The target is a lead, cadmium, zinc and mercury transporting ATPase, a pump that moves metal ions across a membrane. The sequence used here may be a single domain of it.

Target sequence: MNITQETIRIEGMSCGHCVMTVKKAIESLEGVKEANVSLEDKKAVVEYDEKKVKLEDIRAAVKEAGYEPV

Starting minibinder sequence: SRFIERYVRRFVRRVLRREERRAIRLVEEEGISVDEVALEIQERIVRRLRRRLGDRVNSRIRRIINQLMHQFIQRVEAILRRRRRRGGHHNNNQ

The two are predicted to dock like this:
């Protein structure tokens, strides 16, 4: 198990509901251990298993939820 | 397309009108946060729209849904604030 931590900058988050939507979208991916989403910093810090999921999949999940990964 | 976007806005607005009273009740009576109630409603809306529109529920459509959900949250919070100013639930509801 190779757990790594990466930060994704995200545009379009404006409220607590947005944060919960993004967090749920990221954490629904198999291999994601935890997503810490910050409205103030406009970012998500994601811990995940590199063998199961790639950063590009996490970015795609954010986009599918209606937010823009930068 | 503009037709799909118009359909989605009308659909979502109709659902949210029906959900407003329930959302207020859940927050006041059950202590569920406005954001949690909105998330549950949004999930049902997205599921229903995907059944109707399939892959046309793309990131653009999701952004529209998110915007309407934000407006709904602001409205519910405003209503709750007004109810707190009036002393809301101090007396028994008969």
């Amino acid at each position: 198990m190779n757990i790594t931590q990466e930060t994704i900058r995200i545009e379009g988050m404006s409220c607590g509901h947005c944060v919960m939507t993004v967090k749920k979208a990221i954490e629904s991916l198999e291999g994601v251990k935890e997503a810490n989403v910050s409205l103030e910093d406009k970012k998500a810090v994601v811990e995940y298993d590199e063998k199961k999921v790639k950063l590009e999949d996490i970015r795609a999940a954010v986009k599918e939820a209606g937010y823009e990964p930068v | 397309s503009r037709f799909i976007e118009r359909y989605v806005r009308r659909f979502v607005r109709r659902v949210l009108r029906r959900e407003e009273r329930r959302a207020i009740r859940l927050v006041e009576e059950e202590g569920i946060s406005v954001d949690e109630v909105a998330l549950e409603i949004q999930e049902r809306i997205v599921r229903r729209l995907r059944r109707r529109l399939g892959d046309r529920v793309n990131s653009r459509i999701r952004r529209i849904i998110n915007q309407l959900m934000h407006q709904f949250i602001q409205r519910v919070e405003a209503i709750l604030r007004r109810r707190r100013r009036r002393g809301g639930h101090h007396n028994n509801n008969q």

The site on the target includes a helix bearing Gly16, His17, Cys18, Met20, Thr21 and Lys24, preceded by the loop residues Ser14 and Cys15. Alongside lie Lys63, Glu64 and Ala65 on another helix, followed by Gly66 and Tyr67 in a loop. The binder meets this surface with its second and third helices.

All structures and binding effects here are computed, not measured. Each mutant is made from, and compared with, the template, meaning the best design so far.

## Mutant 1

On the binder's second helix, Asp35 hydrogen-bonds to the backbone of target His17, Gln42 hydrogen-bonds to His17 and Thr21, and Glu43 forms a salt bridge with Lys24. Is it true that p.Asp35His, p.Gln42Val and p.Glu43Met together would leave binding unaffected?

Result: No, predicted binding drops sharply. The mutant cannot be placed reliably on the target. Losing polar partners is a plausible cause, but no single replacement can be blamed.

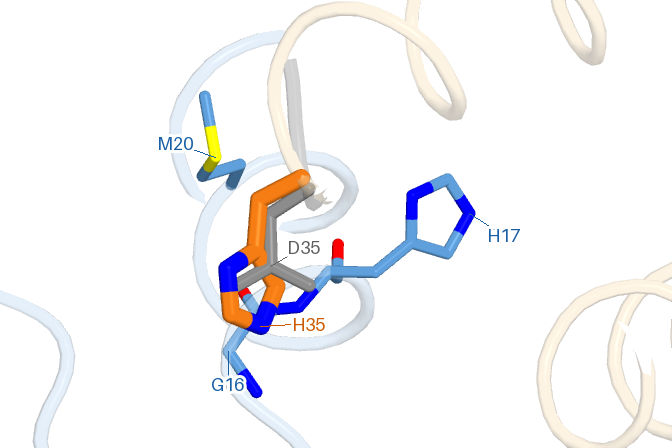
Replacement p.Asp35His, overlaid on the template's pose near target Gly16, His17 and Met20, with the old side chain gray, the new one orange and target residues blue. Only one of the repeated predictions is pictured each time, with dashes for its possible hydrogen bonds; only those that persist from model to model count as bonds in the text.

## Mutant 2

Binder Glu43 pairs with target Lys24, while on the third helix Met69 grazes target His17 and His70 rests against Cys15. What is the verdict on p.Glu43Tyr, p.Met69Asn and p.His70Ser together?

Result: Strongly detrimental, by prediction. No dependable pose emerges. Tyrosine cannot preserve the salt bridge, which may contribute.

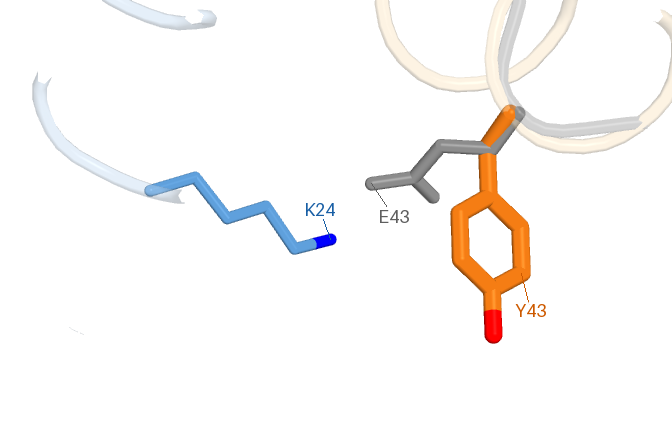
Replacement p.Glu43Tyr, overlaid on the template's pose near target Lys24.

## Mutant 3

On the second helix, binder Asp35 touches target Gly16 and His17, Glu36 touches Met20, and Ala38 touches His17. Is the binder worse than the template after p.Asp35Phe, p.Glu36Asn and p.Ala38Pro?

Result: Yes, it is predicted to bind far worse, and its placement is uncertain. Proline may distort the helix, and phenylalanine cannot supply aspartate's hydrogen bonding.

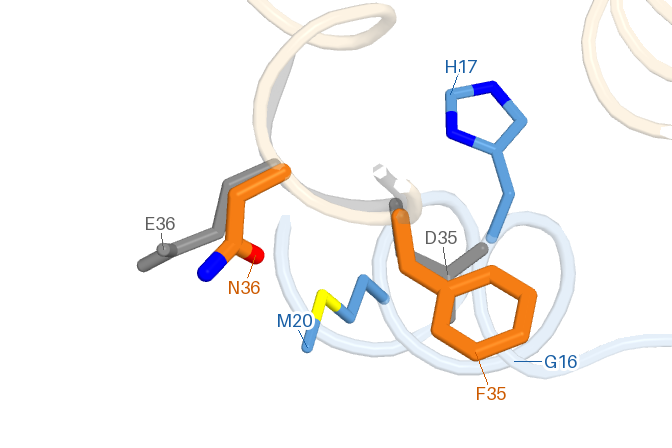
Replacements p.Asp35Phe and p.Glu36Asn with target Gly16, His17 and Met20.

## Mutant 4

Binder Glu43 sets its negative charge against target Lys24. Does p.Glu43His alone reduce affinity?

Result: Yes, predicted affinity falls greatly, leaving no trustworthy pose. A mostly neutral ring is probably a poor substitute for a carboxylate beside lysine.

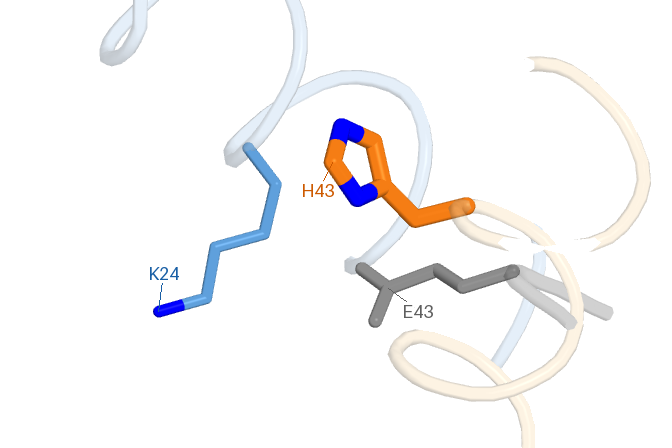
Replacement p.Glu43His with target Lys24.

## Mutant 5

Glutamine is about the size of binder Glu43, the partner of target Lys24, but is uncharged. Would you expect p.Glu43Gln to loosen the binder's hold?

Result: Yes, the modelled hold loosens. Gln43 only brushes Lys24. Binder Leu39 also loses contact with target Met20, and Gln42 loses its hydrogen bond to Thr21, suggesting that the salt bridge steadies this stretch of helix.

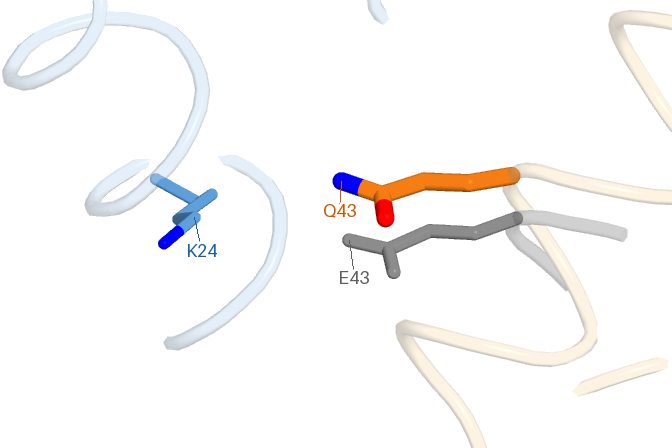
Replacement p.Glu43Gln with target Lys24.

## Mutant 6

Binder Leu39, on the second helix, lies against target His17 and Met20. Is it true that p.Leu39Val would leave binding unaffected?

Result: Yes, predicted binding is essentially unaffected. Valine keeps those contacts and adds target Lys24, while binder Ala38 loses touch with His17. These shifts may offset each other, and the template keeps leucine.

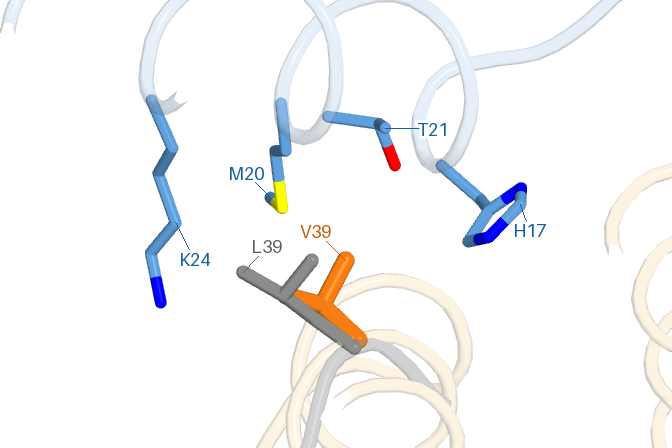
Replacement p.Leu39Val with target His17, Met20, Thr21 and Lys24.

## Mutant 7

Binder Leu39 touches target His17 and Met20, and Glu43 pairs with Lys24. On the third helix, Asn66 hydrogen-bonds to target Tyr67 and the backbone of Ala65. What is the verdict on p.Leu39Tyr, p.Glu43Thr and p.Asn66Phe together?

Result: Very detrimental to computed binding, with no reliable arrangement of the complex. Removing the charge at 43 or the amide at 66 could be responsible, but the effects cannot be separated.

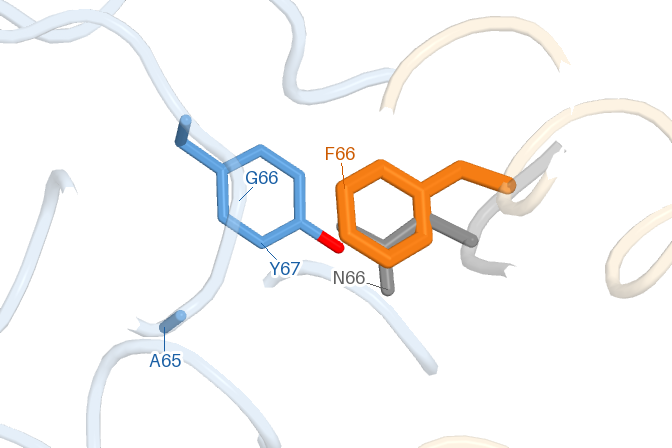
Replacement p.Asn66Phe with target Ala65, Gly66 and Tyr67.

## Mutant 8

Replacement p.Leu39Phe puts an aromatic ring where the binder's leucine meets target His17 and Met20. Is this a worse binder than the template?

Result: No, it is predicted to bind better and becomes the template. Phe39 lies across target Met20, Thr21 and Lys24, although neither it nor binder Ala38 now rests on His17. The broad ring probably covers the nonpolar parts of this helix face more fully than leucine or valine.

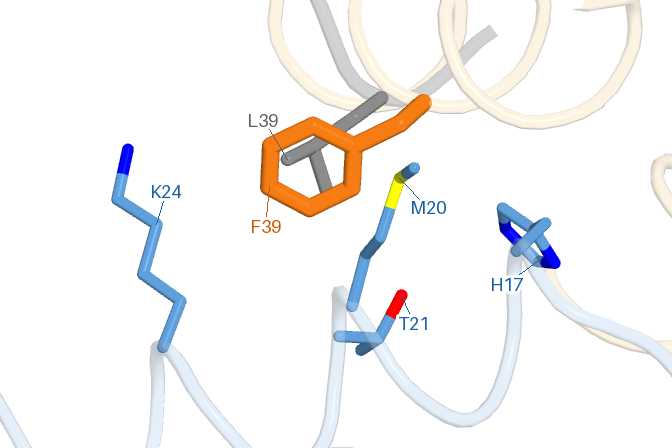
Replacement p.Leu39Phe with target His17, Met20, Thr21 and Lys24.

## Mutant 9

Binder Arg62, on the third helix, leans against target Ala65. Does p.Arg62Leu reduce affinity?

Result: Yes, predicted affinity drops steeply. Leucine's shorter, branched side chain may fit poorly, but without a credible pose the contacts offer no explanation.

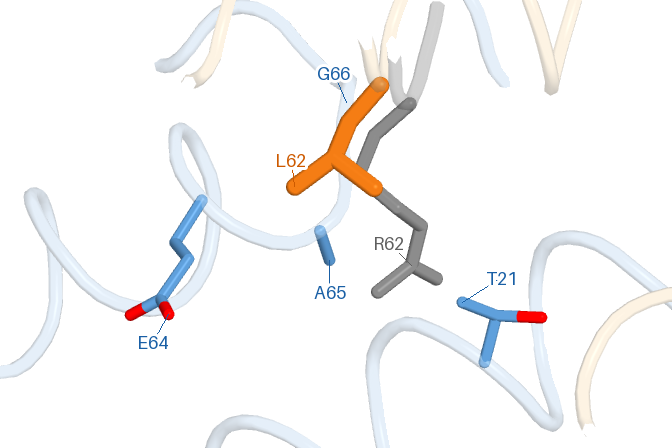
Replacement p.Arg62Leu with target Thr21, Glu64, Ala65 and Gly66.

## Mutant 10

In the current template, binder Arg62 touches target Ala65, Met69 rests on His17, and His70 hydrogen-bonds to Ser14. Would you expect p.Arg62Met, p.Met69Thr and p.His70Thr together to loosen the hold?

Result: No, the modelled hold tightens, and all three enter the template. Met62 and Thr69 keep the contacts with Ala65 and His17, while Thr70 sits against target Cys15. Binder Asp35 gains a hydrogen bond to the backbone of target Gly16.

Methionine, flexible like arginine, may fit where leucine does not, and the smaller threonines may let the binder settle closer. No replacement can be credited individually.

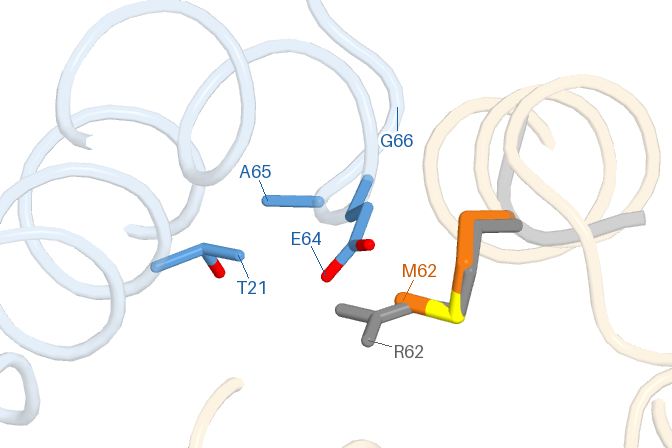
Replacement p.Arg62Met with target Thr21, Glu64, Ala65 and Gly66.

## Mutant 11

Binder Asp35 now hydrogen-bonds to the backbone of target Gly16 and His17. Is it true that p.Asp35Ala would leave binding unaffected?

Result: No, predicted binding drops. Alanine touches only Gly16, and a contact gained between binder Arg63 and target Gly66 does not compensate. Aspartate probably suits this spot because the start of a helix exposes backbone NH groups that welcome a negative charge.

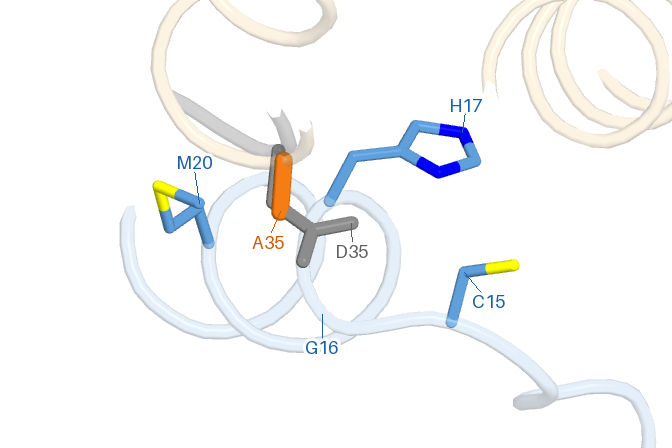
Replacement p.Asp35Ala with target Cys15, Gly16, His17 and Met20.

## Mutant 12

Binder Glu43 still forms its salt bridge with target Lys24. What is the verdict on p.Glu43Tyr alone?

Result: Highly detrimental in the prediction. Tyrosine makes only glancing contact with Lys24, and binder Gln42 loses its hydrogen bond to target Thr21, although Arg63 gains contact with Gly66. Lost charge and added bulk probably both matter.

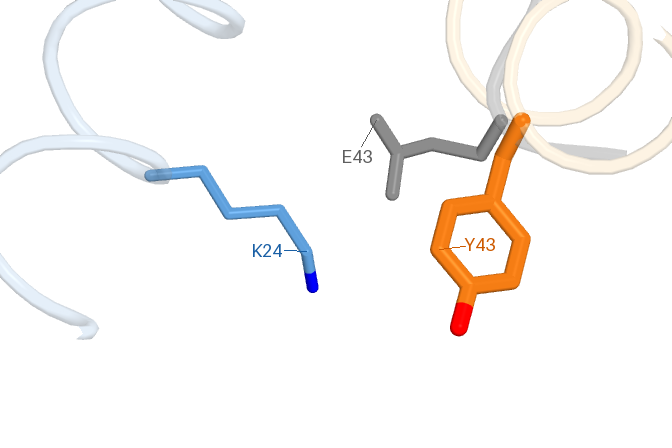
Replacement p.Glu43Tyr with target Lys24.

## Mutant 13

Binder Thr70 sits against target Cys15, and p.Thr70Ser removes its methyl group. Is this a worse binder than the template?

Result: No, it is predicted to bind about the same. Serine lightly touches target Ser14, Cys15, His17 and Cys18, so the methyl group seems to add little. The template keeps threonine.

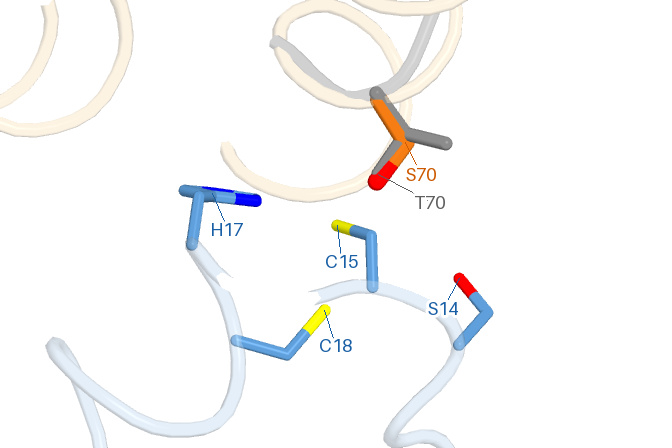
Replacement p.Thr70Ser with target Ser14, Cys15, His17 and Cys18.

## Mutant 14

Replacement p.Asp35Ser offers a hydroxyl where the binder's carboxylate bonds to the backbone of target Gly16 and His17. Does it reduce affinity?

Result: Yes, computed affinity is greatly reduced. Serine touches Gly16 without making those hydrogen bonds, probably because it lacks the reach and charge. The contacts do not explain why it fares worse than alanine.

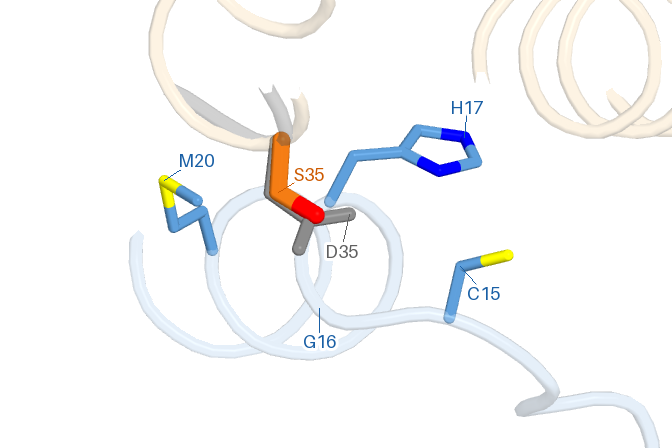
Replacement p.Asp35Ser with target Cys15, Gly16, His17 and Met20.

## Mutant 15

Binder Glu43 pairs with target Lys24, which in this template also touches binder Phe39. Would you expect p.Glu43Gln to loosen the hold in this setting?

Result: Yes, the predicted hold loosens. Glutamine stays against Lys24 but forms no salt bridge, which suggests that the charge itself matters.

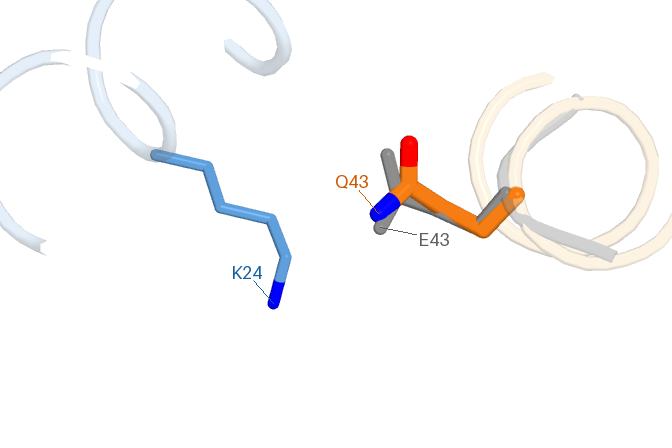
Replacement p.Glu43Gln with target Lys24.

## Mutant 16

Binder Ile73, on the third helix, rests against target His17. Is it true that p.Ile73Val would leave binding unaffected?

Result: No, predicted binding rises, and valine joins the template. Val73 only skims target Cys15 and His17, so its own contacts do not explain the gain. The smaller side chain may make room for His17, which hydrogen-bonds to binder Thr70 in this complex.

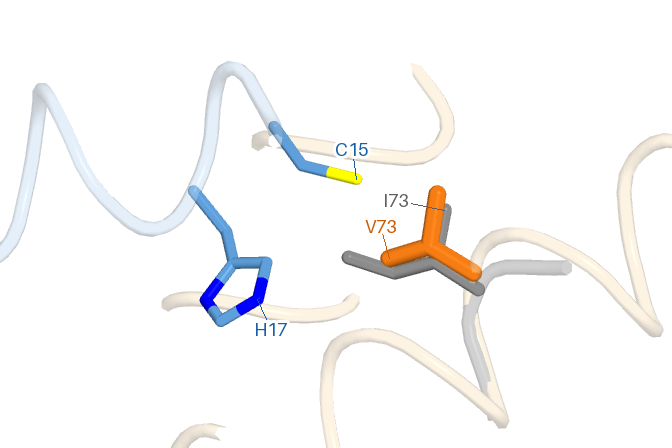
Replacement p.Ile73Val with target Cys15 and His17.

## Mutant 17

Binder Arg44, on the second helix, has no consistent contact with the target. What is the verdict on the charge reversal p.Arg44Asp?

Result: Neutral, by prediction. Aspartate finds no lasting partner on the target either, probably because the position lies outside the interface. The template keeps arginine.

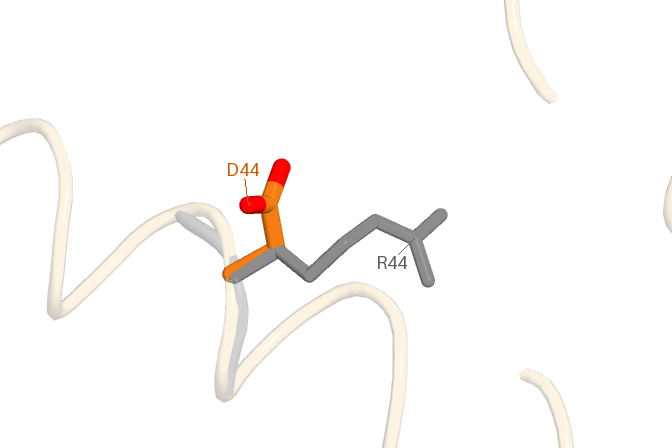
Replacement p.Arg44Asp, with no target residue close enough to draw.

## What the target asks of a binder

The best design overall is mutant 16, carrying p.Leu39Phe, p.Arg62Met, p.Met69Thr, p.His70Thr and p.Ile73Val. It is predicted to bind far better than the starting design, and its interface is modelled with confidence.

Final sequence: SRFIERYVRRFVRRVLRREERRAIRLVEEEGISVDEVAFEIQERIVRRLRRRLGDRVNSRIMRIINQLTTQFVQRVEAILRRRRRRGGHHNNNQ

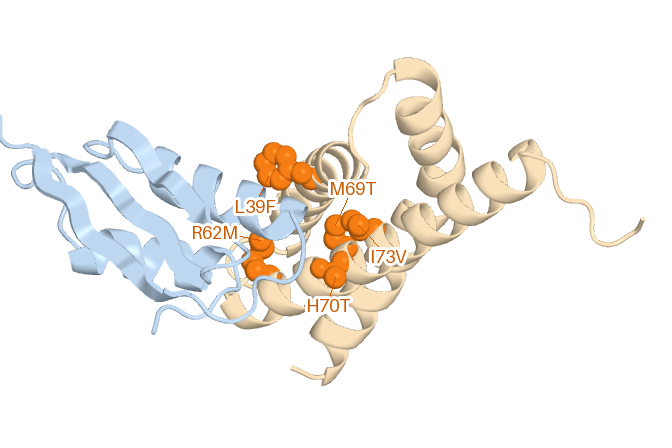
The whole final complex, with the target pale blue, the binder pale orange and side chains that differ from the start shown as orange spheres.

On the binder's second helix, the predictions favor an aromatic ring flanked by acidic side chains. Asp35 bonds to the backbone of target Gly16 and His17, Phe39 covers Met20, Thr21 and Lys24, and Glu43 pairs with Lys24. Binder Glu36 also touches target Met20, and Gln42 hydrogen-bonds to Thr21, though neither is tested alone.

On the third helix, they favor compact side chains near target Cys15 and His17: valine at 73, and threonine or serine at 70. Binder Met62 against target Ala65 and Thr69 against His17 are supported only as part of a combination. Binder Asn66 retains its hydrogen bonds to target Ala65 and Tyr67, and Ser59 touches Lys63, but their separate contributions are untested.

The predictions argue against trading Asp35 for a small neutral residue, removing the negative charge at 43 even with a side chain of similar shape, or introducing leucine alone at 62.